# Fitting a nanobody to an EthD family reductase

How can a binder cover an oily patch of protein while accommodating the charges around it? The target here, an EthD family reductase from the Terrabacteria group, poses this problem at a site built from helices and strands. Aliphatic and aromatic side chains lie beside arginines and acidic residues, and burying one of those charges without a partner can cost more than the new packing repays.

All structures here are computed, so read every effect on binding as a prediction rather than a measurement.

Target sequence: MVKIVAFVRKKDDLTQDAFRAYWQDHHANVVAALPGLRKYVQNPALDMGGRREWPYDGVAELWFDDVDAVRVAFDSEEAARVREDEPNFTKAIDWLLATEFPVMG

Starting nanobody sequence: QVQLVESGGGLVQAGDSLRLSCAASGRTEDILEMGWFRQAPGKERERVASIDSIFYRTDYADSVKGRFTISRDNAKRTLYLQMNTLKPEDTAVYYCAASDFDGEEYWGQGTQVTVSS

Modelled complex:
């Protein structure tokens, strides 16, 4: 198993609530259509009432069987729709491909 | 397993625009990142712009920000560099480059861009 870990920053003119709503209610369905996607988790940054600014507004995690599955998924028409939707709620996405090494559990 | 062929270079005057194209063939689904590099005479090769295959995240050298735009057309397997407001210091051989998921690098033959004052 491999995963994409995507670090998301919202558009400057969106509130946190508007960003989360769009991400959960619209963009989630767009991403869920990716071929070969096994698991998808959205991690919105925890709201600290303005006492802390996080470096990202959320983190997305996308699991695939292997690097070949990532290659196929991101060459697809579904991936084009993901890229087209991103500017509607994000200003920047950083990412890495990762494996997991379970330490506890 | 990836071949890259640049086109669109030429001689232009300062202030003009040019669009470079890079046609990719072979196992293009293996490409993780593509970009444009340039090398002026007596200078080291420098990155101009890059775009990834995951989210199409772009990066630009400071010297070209706001003037150059990288883009790709996945259906045509083609990378573009739109160069606006060209300056004599943009004169260089421009290379298309790609890296794949295994870290292998592929380079085109280069296309000359010459900007006269």
């Amino acid at each position: 198993m491999v995963k994409i870990v995507a670090f998301v920053r919202k558009k400057d003119d969106l509130t946190q609530d508007a960003f989360r709503a769009y991400w959960q209610d619209h963009h989630a369905n767009v991403v869920a259509a990716l071929p070969g996607l096994r698991k998808y988790v959205q991690n919105p940054a925890l709201d600290m009432g303005g006492r802390r600014e996080w470096p990202y507004d959320g983190v997305a995690e996308l699991w695939f069987d292997d690097v070949d599955a990532v290659r196929v998924a991101f060459d697809s028409e579904e991936a084009a729709r993901v890229r087209e939707d991103e500017p509607n709620f994000t200003k920047a996405i950083d990412w890495l491909l990762a494996t997991e090494f379970p330490v506890m559990g | 397993q990836v071949q890259l062929v640049e086109s669109g270079g030429g001689l232009v005057q300062a202030g003009d625009s040019l669009r470079l194209s890079c046609a990719a063939s072979g196992r293009t689904e293996d490409i993780l990142e593509m970009g444009w590099f340039r090398q002026a005479p007596g200078k080291e090769r420098e990155r101009v712009a890059s775009i990834d295959s995951i989210f199409y995240r772009t990066d630009y050298a400071d010297s070209v920000k706001g003037r150059f735009t990288i883009s790709r057309d996945n259906a045509k397997r083609t990378l573009y560099l739109q160069m606006n407001t060209l300056k004599p210091e943009d004169t260089a051989v421009y290379y298309c480059a790609a890296s794949d998921f295994d870290g292998e690098e592929y380079w085109g033959q280069g296309t000359q861009v010459t900007v006269s004052s």

Residues are numbered sequentially along each chain, without an antibody numbering scheme.

In the starting model, the nanobody's CDR2 loop places Phe55 against target Ile4, Ala6, Glu86, Ile93 and Trp95. Leu32 in CDR1 also rests on target Trp95, and Phe101 in CDR3 covers target Val67, Arg71 and Leu97. Binder Asp30, Arg57 and Arg77 form salt bridges with target Arg71, Asp94 and Asp75, respectively.

Each round makes substitutions in the baseline, the best design so far, and is compared with it.

## Round 1

The binder receives glutamate in place of Asp52, aspartate in place of Tyr56 and tryptophan in place of Phe101. Predicted affinity rises, and this variant becomes the baseline.

In CDR2, Glu52 keeps the hydrogen bond and packing with target Trp95. Asp56 lies against target Arg83 as the tyrosine did, but its negative charge adds a salt bridge. In CDR3, Trp101 stays on target Val67 and Arg71 while trading Leu97 for Val70. One possible cost is that framework Arg72 now sits near the like-charged target Arg83. The new salt bridge and broader ring are both plausible benefits, but their effects cannot be separated.

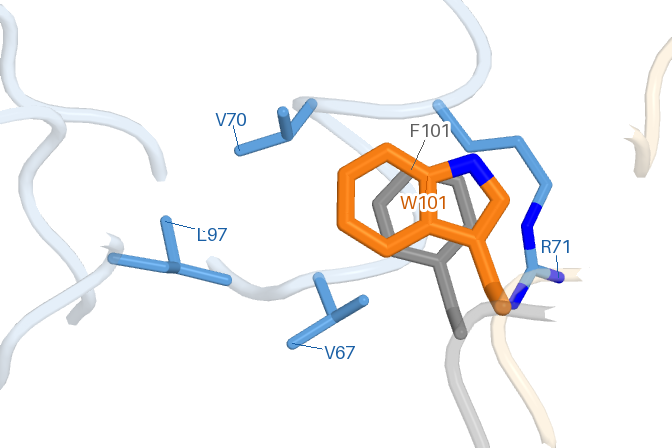
Tryptophan in place of Phe101 near target Val67, Val70, Arg71 and Leu97, with the old side chain gray, the new one orange and target residues blue. Each close-up shows one of several predicted models, with close polar atoms joined by dashes; a bond that most other predictions lack is treated as absent in the text.

## Round 2

With glutamine in place of Ile54, serine in place of Asp56 and tyrosine in place of Asp102, predicted affinity falls sharply.

The variant cannot be placed reliably on the target, so only the old contacts offer clues. Ile54 packs against target Phe74 and Trp95, an aromatic surface that probably suits a polar amide poorly. Serine cannot supply the salt bridge to target Arg83. Asp102, in CDR3, has no persistent contact to lose.

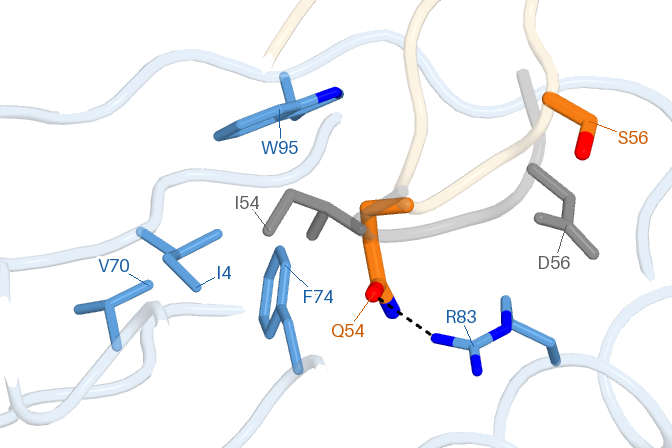
Glutamine in place of Ile54 and serine in place of Asp56, with target Phe74, Arg83 and Trp95.

## Round 3

This round puts phenylalanine in place of Asp30, glycine in place of Leu32 and leucine in place of Ser53. The combination is predicted to impair binding.

Phe30 exchanges the salt bridge with target Arg71 for packing, and Gly32 has no side chain to cover target Trp95. Leu53 retains the backbone hydrogen bond to target Arg83, while binder Trp101 gains contact with target Leu97. Uncovering the target's tryptophan is a reasonable suspect, though it is not tested alone.

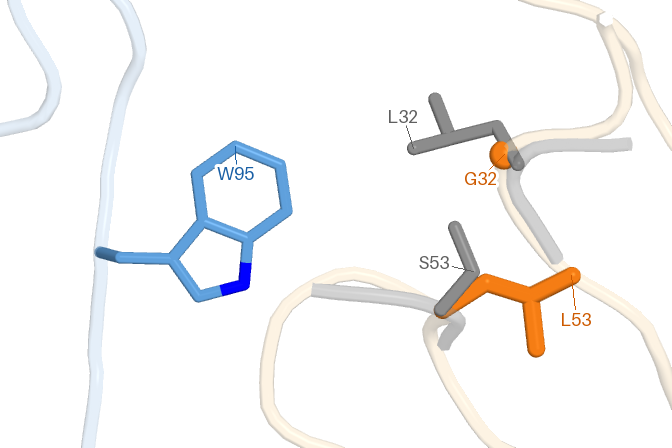
Leucine in place of Ser53 and glycine in place of Leu32, with target Trp95.

## Round 4

Arginine in place of Phe55, the only substitution, is expected to hurt badly.

No credible bound arrangement emerges. The phenyl ring normally sits among target Ile4, Ala6, Ile93 and Trp95. Arginine would bring a strongly hydrated charge into this largely nonpolar pocket, and nearby target Glu86 apparently cannot compensate.

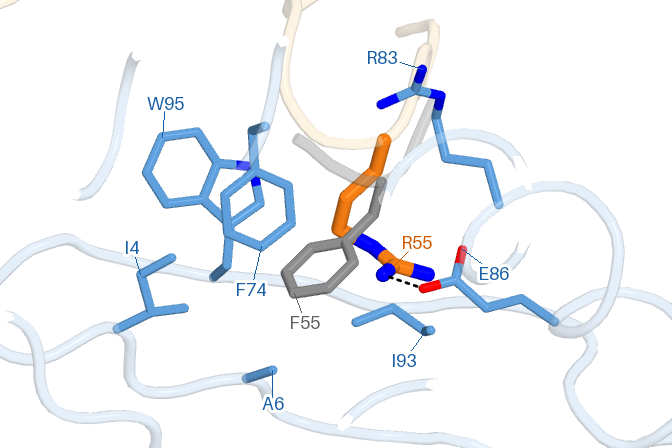
Arginine in place of Phe55, with target Ile4, Ala6, Glu86, Ile93 and Trp95.

## Round 5

With tyrosine in place of Phe55, the design is inferior by the score.

Tyr55 touches the same target residues, Ile4, Ala6, Glu86, Ile93 and Trp95, so lost contacts do not explain the result. Its hydroxyl gains no evident hydrogen bond and may be costly to strip of water or to fit into the pocket.

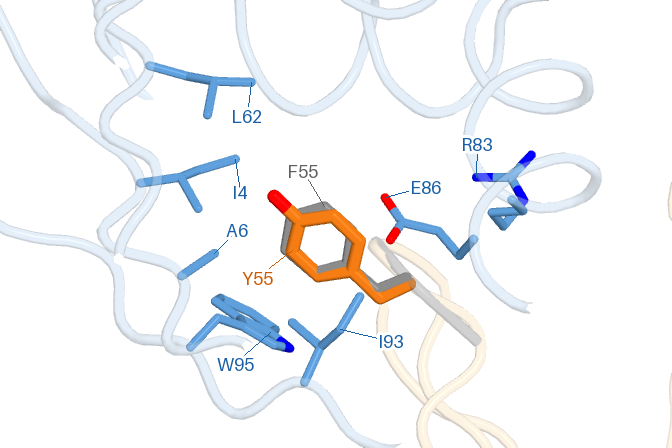
Tyrosine in place of Phe55, with target Ile4, Ala6, Leu62, Ile93 and Trp95.

## Round 6

The substitutions are arginine in place of Leu32, glycine in place of Phe55 and leucine in place of Asp56. Predicted affinity is much lower.

The modelled placement becomes unreliable. Glycine would leave the pocket empty, leucine cannot pair with the charge of target Arg83, and arginine puts a charge where Leu32 covers target Trp95. Any of these could contribute.

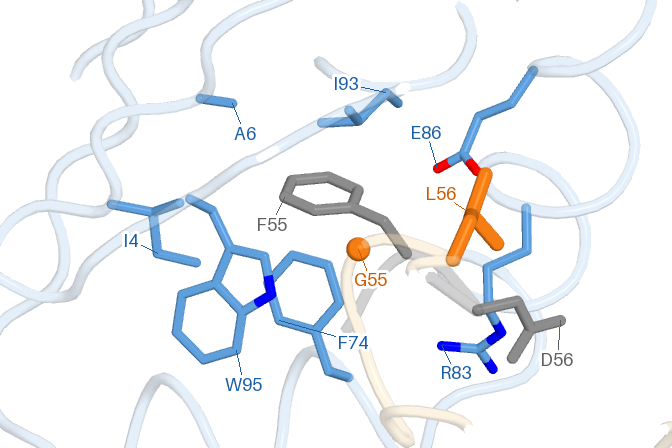
Glycine in place of Phe55 and leucine in place of Asp56, laid onto the baseline's pose near target Ile4, Arg83, Ile93 and Trp95.

## Round 7

Here the binder carries leucine in place of Ile54, glycine in place of Asp56 and glycine in place of Asp102. Together they are predicted to impair binding severely.

Leu54 keeps target Phe74 and Trp95, reaches Ile4 and makes a backbone hydrogen bond to Arg83. Binder Trp101 also picks up target Leu97. However, Gly56 loses the salt bridge and only grazes target Arg83, and Gly102 merely brushes target Arg71. The lost charge pair and greater loop flexibility may outweigh the extra packing.

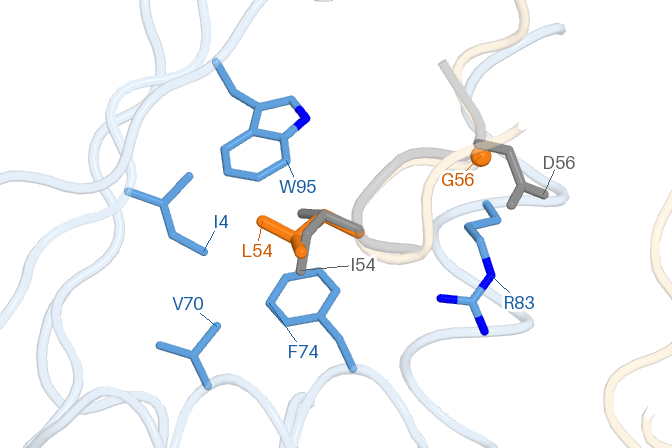
Leucine in place of Ile54 and glycine in place of Asp56, with target Ile4, Phe74, Arg83 and Trp95.

## Round 8

Valine in place of Asp30 and asparagine in place of Arg57 leave predicted affinity about the same, so the baseline stands.

The salt bridges to target Arg71 and Asp94 both disappear, and Val30 hardly meets the target. In exchange, Asn57 hydrogen-bonds to the backbone of target Ile93, and framework Asn74 bonds to the side chain and backbone of target Asp75. Either the gains offset the losses, or these salt bridges contribute little.

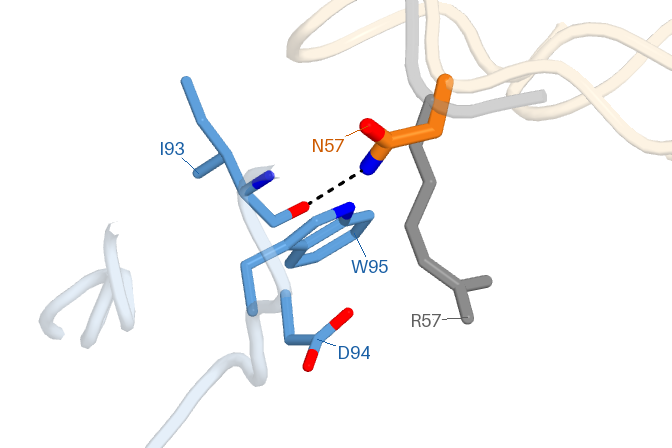
Asparagine in place of Arg57, with target Ile93, Asp94 and Trp95.

## Round 9

On its own, glutamate in place of Trp101 makes predicted affinity fall steeply.

The model no longer settles on a trustworthy complex. Glutamate might seem a natural partner for target Arg71, but the tryptophan also covers target Val67 and Val70. This helical patch appears to need a broad nonpolar surface more than an opposite charge.

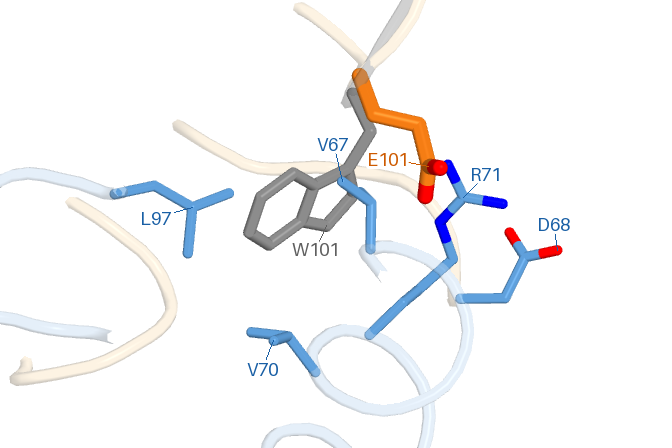
Glutamate in place of Trp101, laid onto the baseline's pose near target Val67, Asp68, Val70 and Arg71.

## Round 10

Proline in place of Glu29, histidine in place of Leu32 and glycine in place of Ser53 give a variant that is far inferior by the score.

Its position on the target is uncertain. Glu29 only skims target Arg71 and Asp75, but proline could reshape CDR1. Histidine offers target Trp95 a more polar neighbor, and glycine may loosen the backbone that bonds to target Arg83.

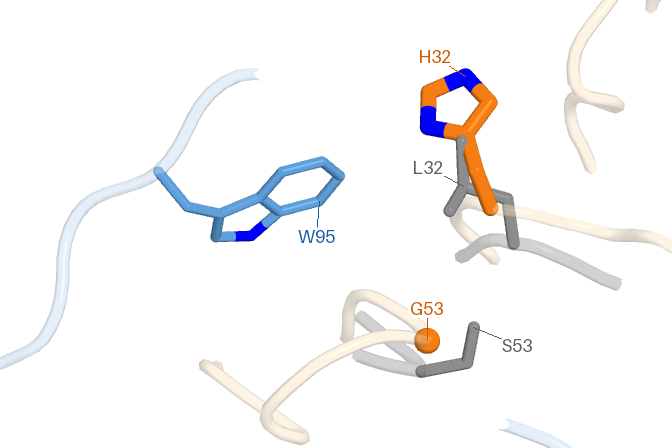
Glycine in place of Ser53 and histidine in place of Leu32, with target Trp95.

## Round 11

The binder takes serine in place of Asp30 and valine in place of Ile54. The pair is predicted to improve binding, and both substitutions enter the baseline.

Ser30 gives up the salt bridge and has only marginal contact with target Arg71, further suggesting that this charge pair is dispensable. Val54 preserves the packing on target Phe74 and Trp95 and makes a backbone hydrogen bond to Arg83. Its smaller, still beta-branched side chain may seat the loop more comfortably, though neither substitution can be credited alone.

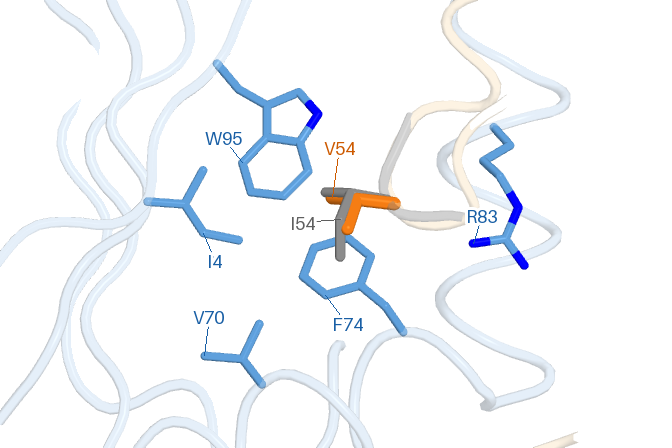
Valine in place of Ile54, with target Phe74, Arg83 and Trp95.

## Round 12

With threonine in place of Ser30, proline in place of Val54 and leucine in place of Phe55, predicted affinity is far lower.

There is no dependable complex to inspect. Proline restricts the backbone at a position that both packs on the target and bonds to its Arg83, while leucine lacks the flat ring that fills the pocket. Threonine, at a position with little contact, is a less obvious cause.

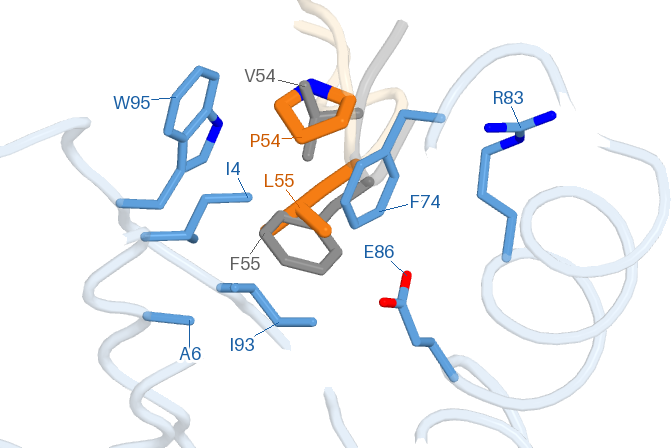
Leucine in place of Phe55 and proline in place of Val54, with target Ile4, Phe74, Arg83 and Trp95.

## Round 13

Proline in place of Glu52, together with aspartate in place of Ser53, is expected to hurt greatly.

The binding arrangement is left unresolved. Proline removes the carboxylate at the position that hydrogen-bonds to target Trp95, and it may distort CDR2. Aspartate adds a charge, with uncertain effect, where the steady contact with target Arg83 comes from the backbone.

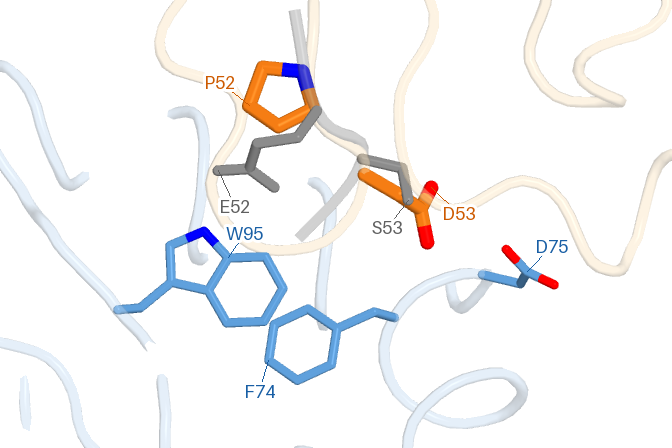
Aspartate in place of Ser53 and proline in place of Glu52, with target Phe74, Asp75 and Trp95.

## Round 14

This variant has histidine in place of Ser53 and serine in place of Phe55. Predicted affinity falls a long way.

No convincing placement is found. A small, polar serine would leave the pocket beside target Ile93 and Trp95 mostly vacant. That could be enough to explain the result, although histidine may also crowd the loop.

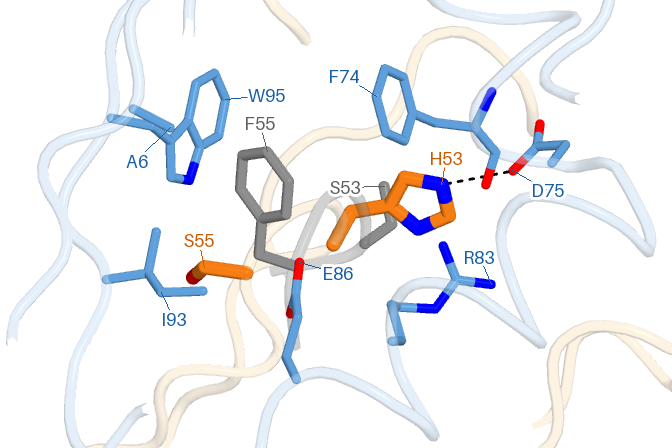
Serine in place of Phe55 and histidine in place of Ser53, with target Ala6, Phe74, Ile93 and Trp95.

## Round 15

With glutamine in place of Arg57 and no other change, the design is superior by the score and becomes the baseline.

Arginine packs against target Asp94 and forms a salt bridge with it. Gln57 instead hydrogen-bonds to target Glu86 and the backbone of Ile93, and packs on Ile93 as well. The shorter asparagine of round 8 makes the backbone bond alone, so glutamine's extra length probably lets it span both partners. Well-placed neutral bonds can apparently be worth more than a charge pair.

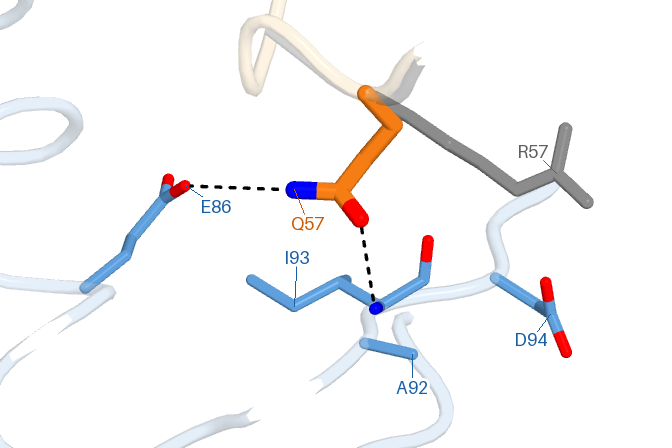
Glutamine in place of Arg57, with target Glu86, Ala92, Ile93 and Asp94.

## Round 16

The round combines tryptophan in place of Leu32, tryptophan in place of Glu52 and glutamate in place of Trp101. It is predicted to impair binding heavily.

The complex cannot be modelled with confidence. Glu101 is already damaging alone in round 9, so the new tryptophans are hard to judge. They could crowd target Trp95, and Trp52 removes an acidic hydrogen-bond partner.

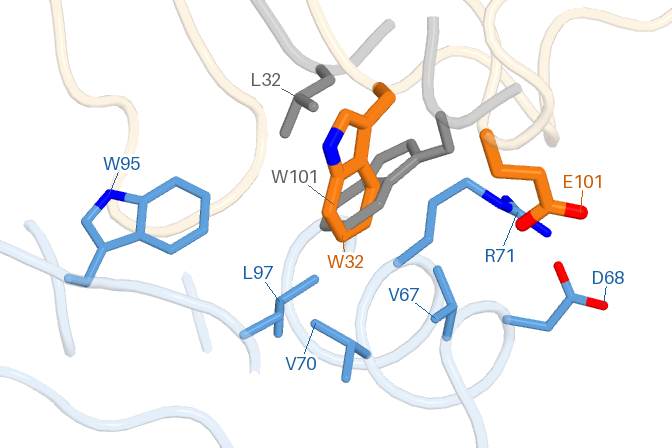
Glutamate in place of Trp101 and tryptophan in place of Leu32, with target Val67, Val70, Arg71 and Trp95.

## Round 17

Serine in place of Glu29, proline in place of Val54 and methionine in place of Phe55 yield a much lower predicted affinity.

Again the binder has no well-defined position. Glu29 has little contact to lose, but the other substitutions echo round 12, pairing a constrained backbone with the loss of the ring. Flexible methionine may fill the pocket less well than Phe55, which in this baseline also touches target Phe74.

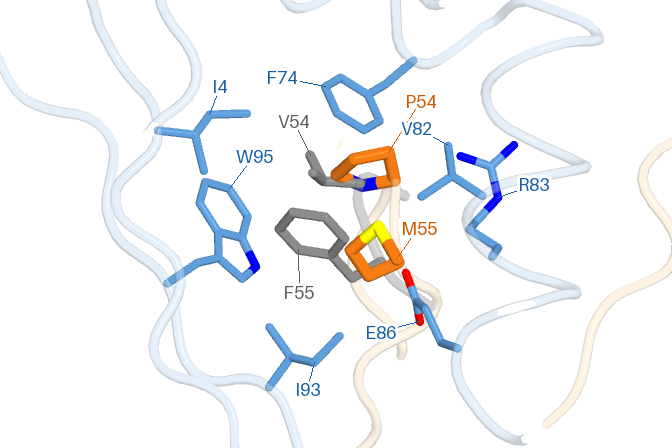
Methionine in place of Phe55 and proline in place of Val54, laid onto the baseline's pose near target Ile4, Phe74, Ile93 and Trp95.

## Round 18

Leucine in place of Val54 and glutamate in place of Asp56 are together expected to hurt.

Leu54 keeps valine's contacts and adds target Ile4. Glu56 still lies against target Arg83 but loses the salt bridge, perhaps because the longer side chain misplaces its charge. Round 7 also combines Leu54 with the loss of this bridge, so the two possible causes remain entangled.

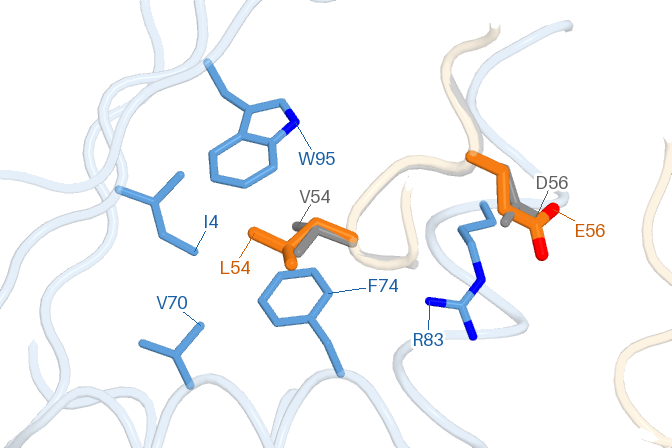
Leucine in place of Val54 and glutamate in place of Asp56, with target Ile4, Phe74, Arg83 and Trp95.

## Round 19

With tryptophan in place of Phe55, predicted affinity falls.

The larger ring keeps all of phenylalanine's neighbors and reaches target Leu62 and Val82, but binder Gln57 loses its hydrogen bond to target Glu86. As with tyrosine, the extra bulk may fit poorly, here disturbing a nearby bond despite the wider contact.

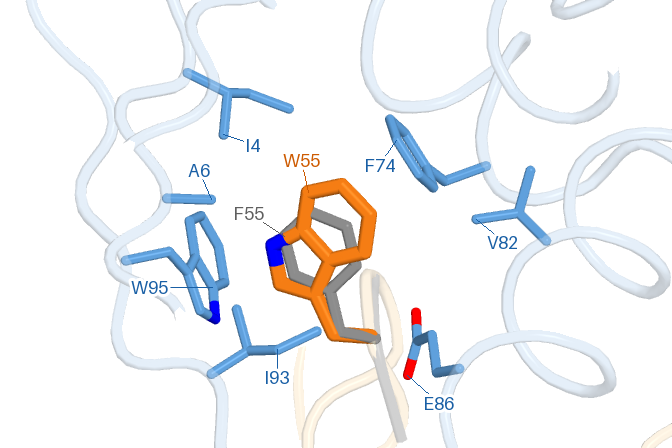
Tryptophan in place of Phe55, with target Ile4, Phe74, Val82, Glu86 and Trp95.

## What this target wants from a binder

The best design is the baseline from round 15, carrying Ser30, Glu52, Val54, Asp56, Gln57 and Trp101. Its predicted affinity is far higher than that of the starting nanobody, and its interface is modelled with confidence.

Final nanobody sequence: QVQLVESGGGLVQAGDSLRLSCAASGRTESILEMGWFRQAPGKERERVASIESVFDQTDYADSVKGRFTISRDNAKRTLYLQMNTLKPEDTAVYYCAASDWDGEEYWGQGTQVTVSS

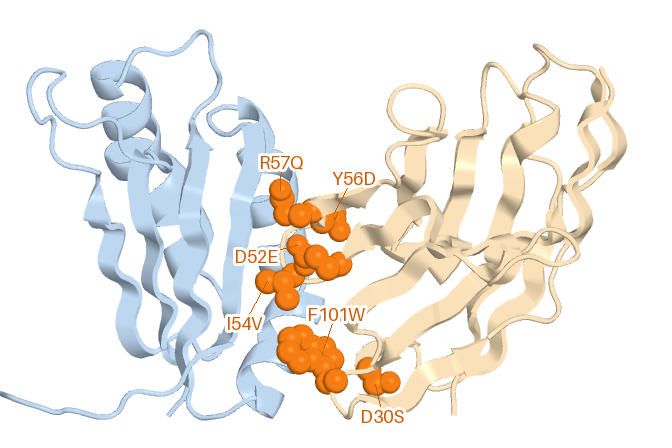
The whole final complex, with the target pale blue, the binder pale orange and side chains that differ from the start as orange spheres.

The predictions favor an interface carried by CDR2, with phenylalanine at position 55 in the pocket lined by target Ile4, Ala6, Phe74, Ile93 and Trp95. Beside it, they favor a compact nonpolar residue such as Val54, with Leu32 from CDR1 also covering target Trp95. In CDR3, a broad aromatic such as Trp101 suits target Val67, Val70 and Arg71.

Around this core, the favored polar groups have specific partners. Binder Glu52 bonds to target Trp95, Asp56 and the backbone of residues 53 and 54 engage target Arg83, and Gln57 links target Glu86 and Ile93. Framework Arg77 keeps its salt bridge to target Asp75, whereas the starting bridges to target Arg71 and Asp94 appear expendable. The evidence is clearest for positions 55, 57 and 101, which are each changed alone.

The predictions argue against a charge or a larger ring at position 55 and against glutamate at 101. More tentatively, since these changes occur only in combinations, they disfavor smaller or nonaromatic residues at 55, proline in CDR2, and replacing Leu32 or Asp56.